# A helical minibinder on a STAS domain

The starting design is a 65-residue helical minibinder that lies against a largely helical face of a STAS domain-containing protein from Rhodobacterales.

Target sequence: MLTRRALQQKNRRQEGQFDDWHNTQLEGIVMSEAVLMLDPRLDLKAAPGLGETLLAHQGKDLTLDAGHVSHIGAMGLQVLRAAARSWSEQGKRLSMINVSDDCADQLCLLGFSPDTVTRWEAEE

Starting design: SSRKEYLKEIKKQLIIELEKVLSDPDFIIKHPAFEFYMLIEDNEEEAYEIEIEALKNLLKALKEN

Backbone model:
């Protein structure tokens, strides 16, 4: 009689078929990608708010959306650089997307690019 | 031409900003970057020196580029 083997096959079928739609809706917004929209001006006035928001996301992978950024000040950049080091020390990814050509030129004045501004290279 | 003049003016304003910040020790420790460096170093003197060095490097990049 194959009763025990049949029960094991039935249990395997059930373990692969549960409703996951609720988790997908909630976790797709939060867990799959955290995205922070940056303010239009990343300057001295904006730096405190930027720093507070970044600290609240610490310990998680984070994508910064620069699509609205029109100006990058040195003090706003300094917050980003300090955060980049913090994310790197924790082994978490910090990245920036939607950087305009104008914004990239401003980063270049400060010695960075869209690729490098949120990346902290290995210390020597 | 007008693009070059725009970037030149941005650079000038960034240099003024950085020189002002570097002249004010109280501003440096109140800046949000200091809090991040404190999390890493857990030492006020080292966090301050790292922030100062980072700001000086930005200023050097602006003056060389």
């Amino acid at each position: 009689m194959l009763t025990r083997r049949a029960l094991q096959q039935k249990n395997r079928r059930q373990e692969g078929q549960f409703d996951d739609w609720h988790n997908t809706q909630l976790e797709g917004i939060v867990m799959s990608e955290a995205v922070l929209m940056l303010d239009p001006r990343l300057d001295l006035k904006a730096a405190p708010g930027l720093g507070e928001t970044l600290l609240a996301h610490q310990g998680k992978d984070l994508t910064l959306d620069a699509g609205h950024v029109s100006h990058i000040g040195a003090m706003g950049l300094q917050v980003l650089r300090a955060a980049a080091r913090s994310w790197s020390e924790q082994g978490k990814r910090l990245s920036m997307i939607n950087v305009s050509d104008d914004c990239a030129d401003q980063l270049c004045l400060l010695g960075f690019s869209p690729d490098t501004v949120t990346r902290w290279e290995a210390e020597e | 031409s007008s693009r070059k003049e725009y970037l030149k003016e941005i650079k000038k304003q960034l240099i003024i900003e950085l020189e002002k910040v570097l002249s004010d020790p109280d501003f440096i420790i109140k800046h949000p970057a200091f809090e991040f460096y404190m999390l890493i170093e857990d030492n006020e003197e080292e966090a301050y020196e790292i922030e100062i060095e980072a700001l000086k490097n930005l200023l050097k990049a602006l003056k060389e580029n």

Binder helix 1 runs from target D102 and D105, which pair with its R3, past target L109 and L110 to target A74 and M75, whose backbone hydrogen-bonds to its E17. Binder helix 3 sets F36 among target L54, L55, A82, A83, S86 and W87, and helix 4 adds a row of leucines.

All structures and binding outcomes here come from calculation rather than experiment. Each design is made from, and compared with, the best so far, called the incumbent. Replacements always refer to the binder.

## The centre and its nonpolar flanks

If A54S is introduced, the predicted verdict for binding is improvement. Alanine only grazes target Q78, whereas serine hydrogen-bonds to it. The hydroxyl probably gives the amide a partner at little cost in space. This design becomes the incumbent.

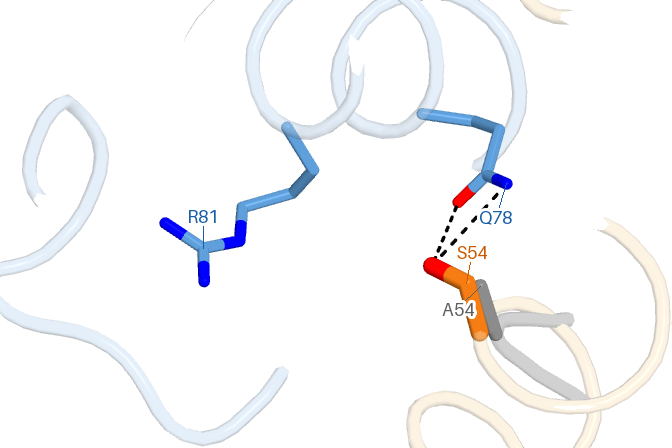
A54S beside target Q78 and R81, with the old side chain gray, the new one orange and target residues blue. Throughout, dashed lines are the polar contacts of just the one model drawn; the text goes by what most predictions agree on, which may be fewer bonds.

Carrying F36Y and Y37L, the binder is predicted to bind far worse than the incumbent. The new tyrosine hydrogen-bonds to target Q58 but gives up G51, L54 and W87, while the leucine keeps target A82 and loses R85. Either loss of packing could matter, and neither replacement is kept.

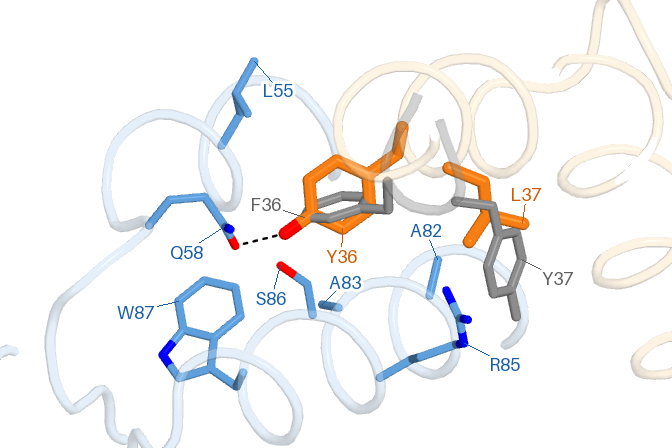
F36Y and Y37L among target L55, Q58, A82, R85 and W87.

After F27Y and A61V, the computed affinity is lower. The ring at binder position 27 stays against target L44 but leaves M75, and valine touches target L110 as alanine does. Their separate effects are unknown, and the incumbent stands.

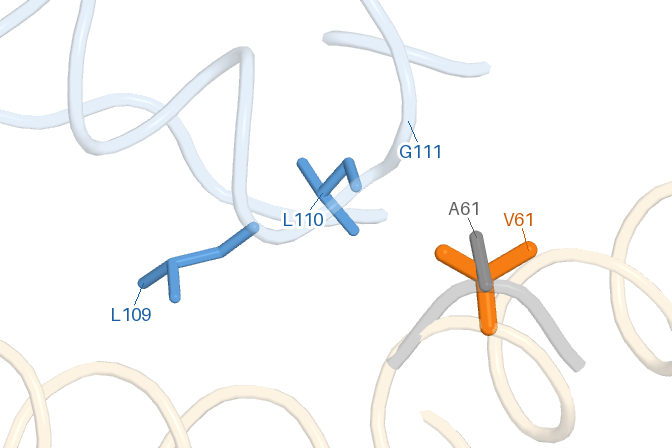
A61V near target L109, L110 and G111.

Computed against the incumbent, F36Y with L58R is strongly negative for binding. Tyrosine hydrogen-bonds to the backbone of target G51 and L55 but loses W87. Arginine preserves leucine's contacts with target L77 and F112 and bonds to the backbone of L110. New hydrogen bonds evidently do not guarantee a gain, and the pair is dropped.

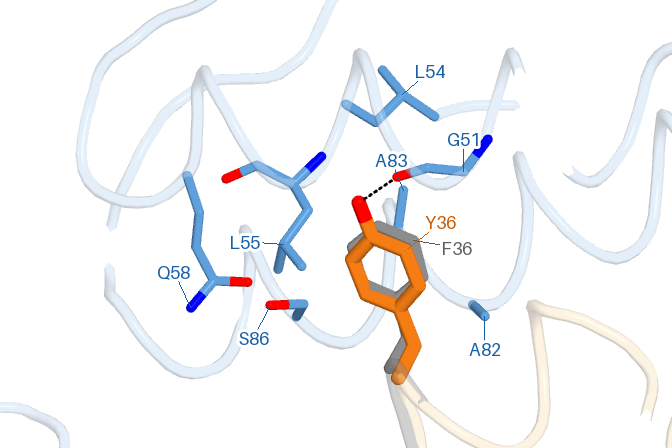
F36Y among target G51, L54, L55, A82 and S86.

The complex bearing A33M and E51M is expected to be much looser than the incumbent's. Binder M33 adds target V79 to its contact with Q78, while binder M51 has no lasting partner. Binder H31 loses target Q78 and its bond to the M75 backbone, perhaps displaced by the added bulk nearby. Both replacements are discarded.

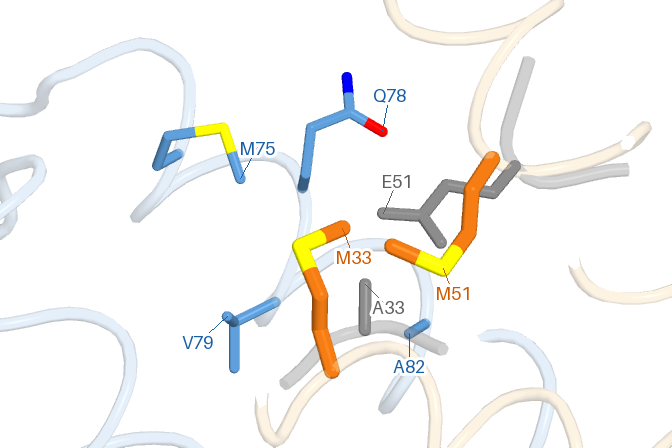
A33M and E51M near target M75, Q78, V79 and A82.

If the binder undergoes L18Y, L39K and A61V, its complex is predicted to form more readily. Leucine 18 of the binder meets only target A74; tyrosine also reaches L110 and hydrogen-bonds to Q78, a plausible match for this partly polar surface. The lysine settles against target L55, and the valine stays on target L110. No replacement can be credited alone, and all three enter the incumbent.

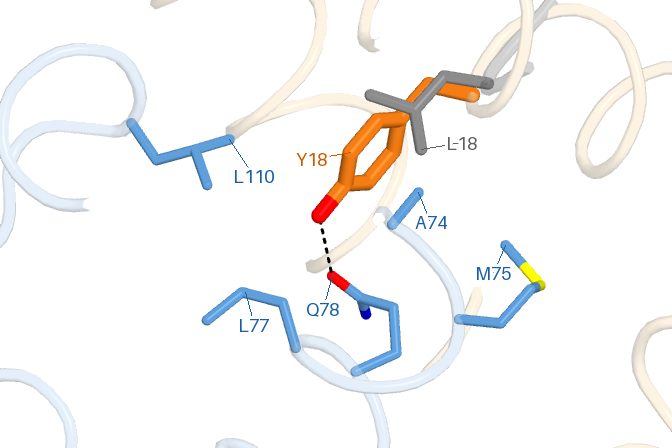
L18Y beside target A74, Q78 and L110.

If F36Y is introduced alone, the modelled verdict is impairment. The ring keeps most of its neighbours but loses target G51, and it makes no hydrogen bond to the target. Since the earlier designs with this tyrosine fare badly even when it does bond, the mostly nonpolar pocket probably accommodates a hydroxyl poorly. Phenylalanine stays.

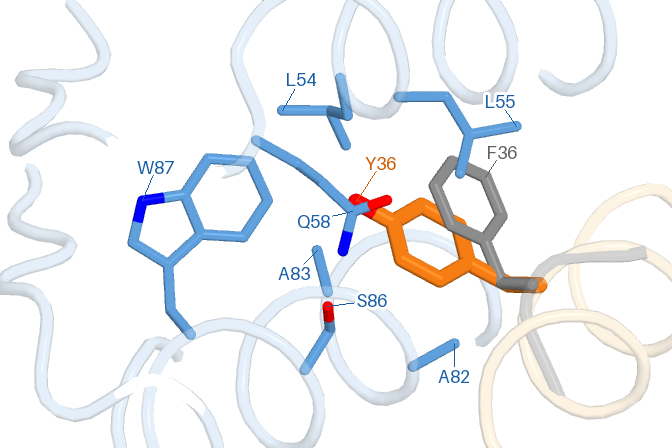
F36Y among target L54, L55, Q58, A82 and S86, with the old binder laid onto the new pose.

## Helix 4 and the edges of the interface

Carrying Y6A and L58Y, the binder is expected to bind far worse. Alanine forfeits the packing and hydrogen bond that binder Y6 makes with target D102. The new tyrosine extends from target F112 to L77, Q78 and R81, hydrogen-bonding to the last. The lost helix 1 contact, crowding by the ring, or both may be responsible, and neither replacement is retained.

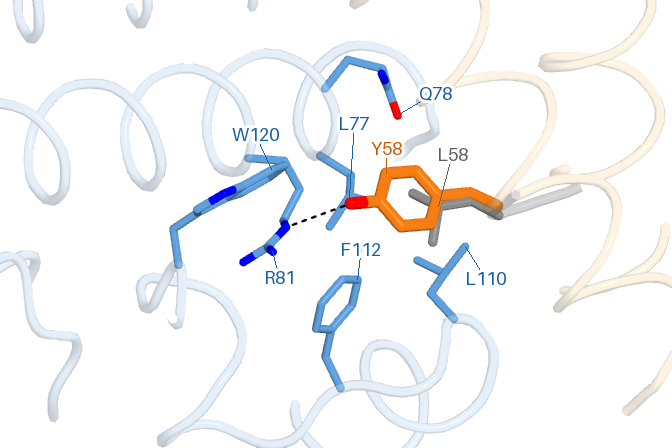
L58Y among target L77, Q78, R81 and F112.

After E53K and L58R, the predicted affinity is higher. Where leucine touches only target F112, arginine also lies along L77, bonds to the L110 backbone and forms a salt bridge with E123. The lysine just reaches target E124, whereas the glutamate has no stable partner. Positive charge probably suits this acidic tail, and both replacements join the incumbent. The earlier setback with L58R may therefore reflect F36Y or the different background.

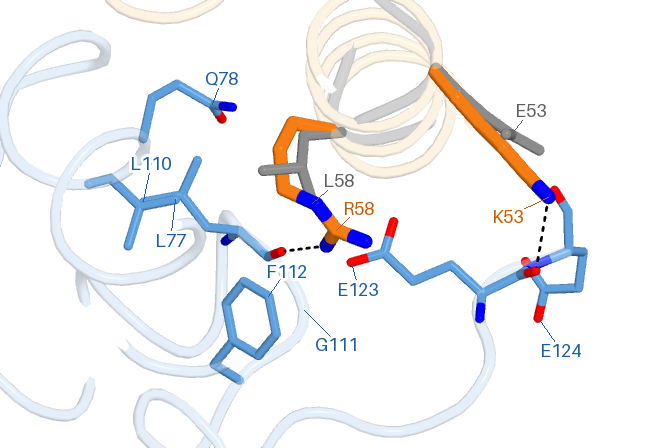
L58R and E53K near target L110, F112, E123 and E124.

Set against the incumbent, I50Y computes as negative for binding. Isoleucine rests against target R85; tyrosine adds a hydrogen bond to it and touches W120. However, binder R58 loses its salt bridge with target E123, which may outweigh the local gain. Isoleucine stays.

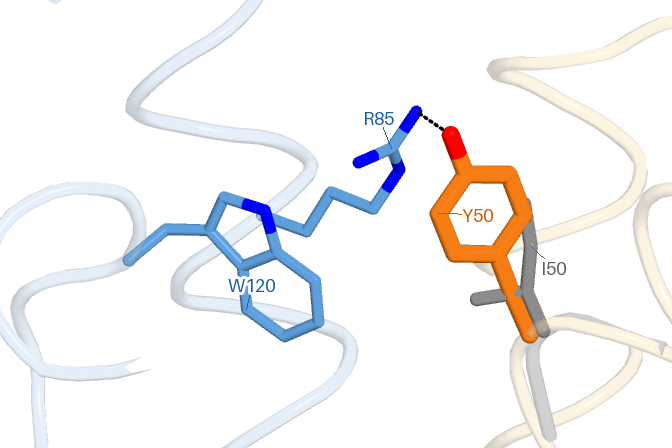
I50Y beside target R85 and W120.

The complex bearing F27Y and E44K is predicted to be about as tight as the incumbent's. Either ring at binder position 27 touches target L44 and M75, and neither residue at binder position 44 engages the target consistently. The incumbent is unchanged.

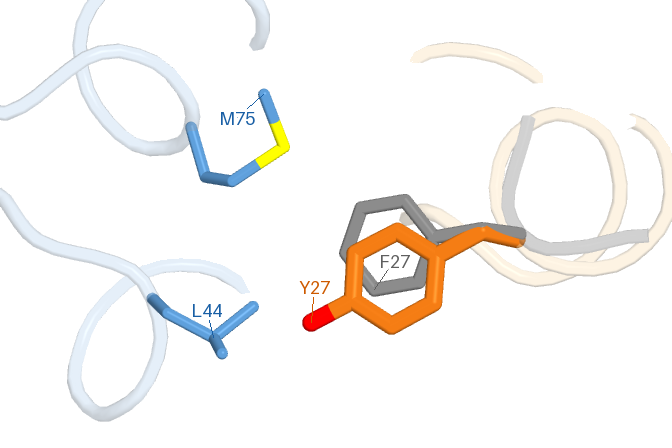
F27Y beside target L44 and M75.

If the binder undergoes H31L and R58V, its complex is expected to form about as readily. Leucine still touches target M75 but cannot make histidine's bond to its backbone. Valine contacts target L110 and F112 without arginine's hydrogen bond or salt bridge. Nonpolar contact may compensate, so those polar links appear dispensable here. The pair is not adopted.

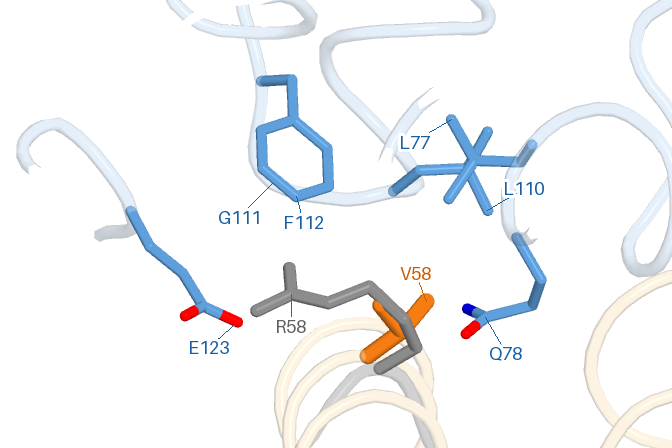
R58V near target L77, L110, F112 and E123.

## The contact faces of helices 1 and 3

If L14N and F36V are introduced, the computed verdict is impairment. Asparagine only skims target G73, A74 and L110, which leucine covers, and valine retains just target L55 and A82 from phenylalanine's pocket. Both remove nonpolar contact, a likely cause, and both are rejected.

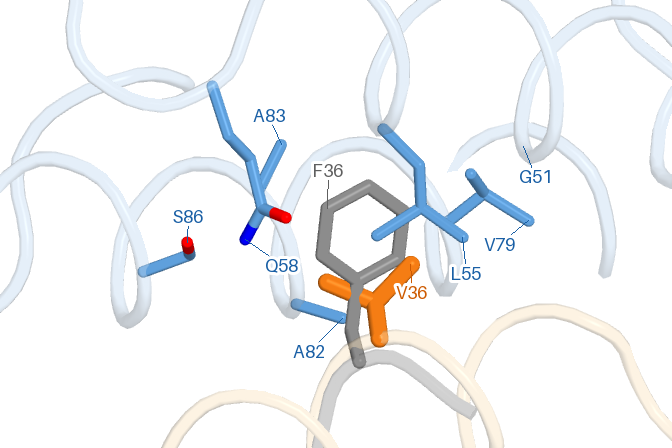
F36V among target G51, L55, A82, A83 and S86.

Carrying L7K and Y18W, the binder is modelled as binding far worse. Lysine adds a salt bridge to leucine's contact with target D105. Tryptophan gains target G73 and L77 but loses the hydrogen bond to Q78, and binder L14 loses target G73 and A74, suggesting that the larger ring crowds it. Binder Y6 also loses its bond to target D102. The causes cannot be separated, and the incumbent stands.

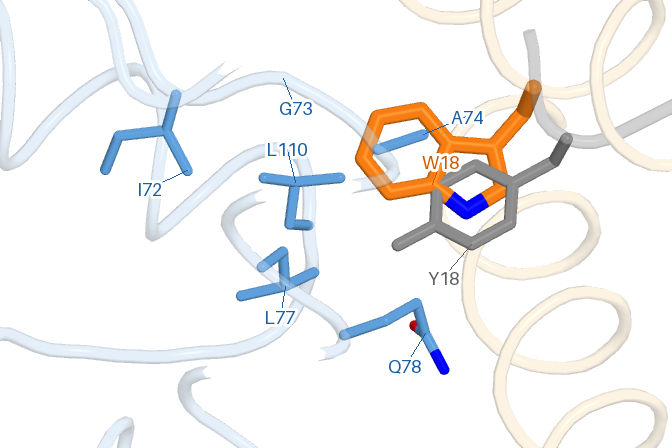
Y18W among target G73, A74, L77, Q78 and L110.

After H31S and I40V, the computed affinity is higher. Serine gives up histidine's backbone bond to target M75, and valine withdraws from target R85 and E89, only brushing L55, Q58 and S86. Elsewhere, binder E46 gains a salt bridge with target R85, binder E51 a hydrogen bond to target Q78, and binder A33 contact with target V79. The smaller side chains may let the binder settle differently. Both are carried forward.

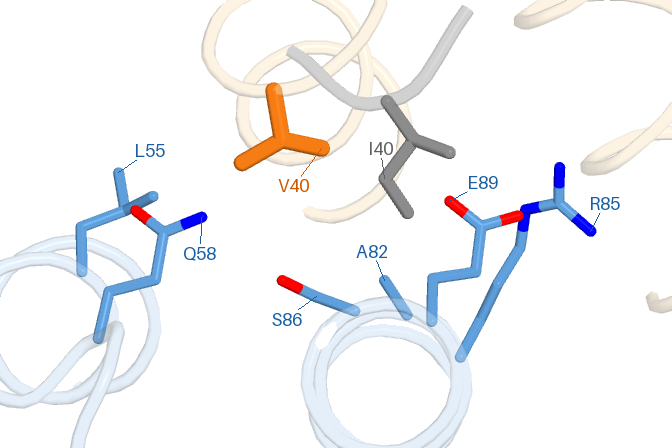
I40V near target L55, Q58, R85, S86 and E89.

## The helix ends and the region around target M75

Computed against the incumbent, N65Q is essentially flat for binding. Asparagine scarcely reaches target L109, while the longer glutamine touches it and bonds to its backbone. Binder V61 meanwhile loses target L110, possibly cancelling the gain. Asparagine stays.

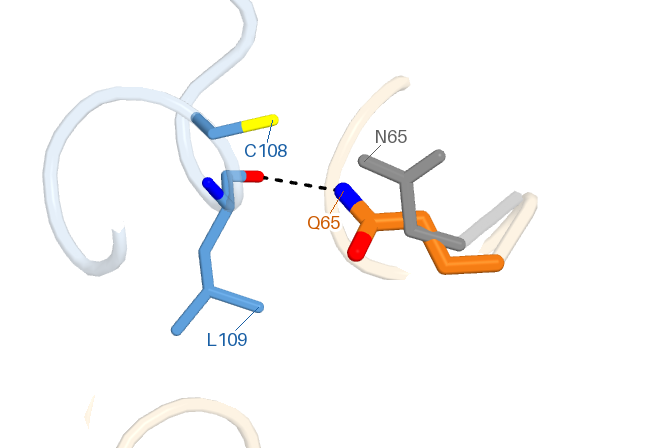
N65Q beside target C108 and L109.

The complex bearing P32L and L62F is predicted to be much looser. Proline sits against target A47 and P48, whereas leucine shifts to P48, G51 and E52. Phenylalanine keeps the existing contacts with target L109 and L110. Binder E46 and I50 both lose target R85, hinting that added bulk or the loss of proline's rigidity alters the fit. Neither replacement is kept.

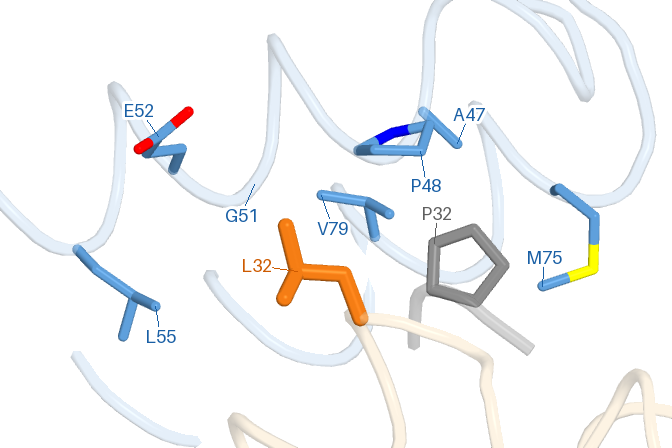
P32L among target A47, P48, G51 and E52.

If the binder undergoes V21A and E51L, its complex is expected to form about as readily as the incumbent's. Alanine largely relinquishes target M75, and leucine trades glutamate's hydrogen bond to target Q78 for simple contact. Binder F27 regains target L44 and M75, which may offset these losses. The incumbent remains.

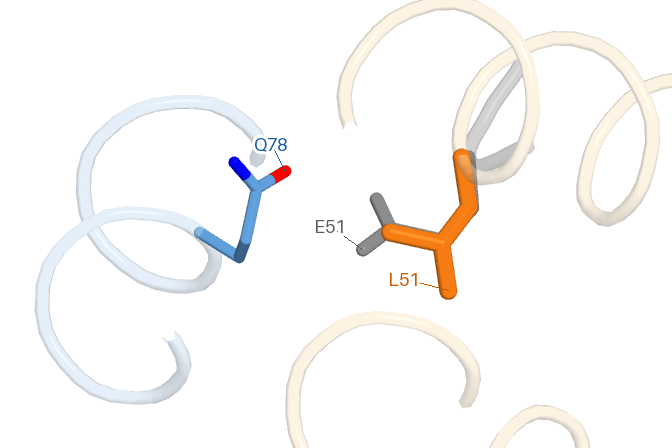
E51L beside target Q78.

## The whole interface

The best design carries L18Y, H31S, L39K, I40V, E53K, A54S, L58R and A61V. It is predicted to bind far better than the starting design, and its interface is modelled with confidence.

Final design: SSRKEYLKEIKKQLIIEYEKVLSDPDFIIKSPAFEFYMKVEDNEEEAYEIEIKSLKNRLKVLKEN

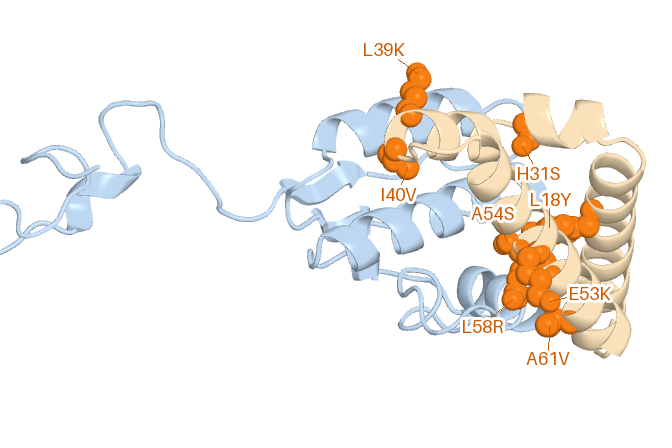
The final complex, with the target pale blue, the binder pale orange and side chains that differ from the start as orange spheres.

The predictions favor nonpolar anchors around a polar centre. On the binder, these anchors are phenylalanine at 36, between target L55 and A82; proline at 32, against target A47 and P48; and leucines at 14 and 62, by target L110. At the centre, target Q78 takes hydrogen bonds from binder S54, Y18 and E51, although only the serine's benefit is isolated and the glutamate appears replaceable.

At the edges, the favored design offers complementary partners: binder R3 and Y6 for target D105 and D102, binder E41 and E46 for target R85, and binder K53 and R58 for target E124 and E123. Valine at binder position 58 is also tolerated alongside H31L, and smaller side chains at 31 and 40 are favored as a pair.

The predictions argue most directly against tyrosine at binder positions 36 and 50. From paired replacements, they also caution against shrinking 6 or 36, making 14 polar, and placing tryptophan at 18, leucine at 32, methionine at 33 or an aromatic ring at 58 or 62. On this target, an added hydrogen bond is best judged by what the rest of the interface gives up to make it.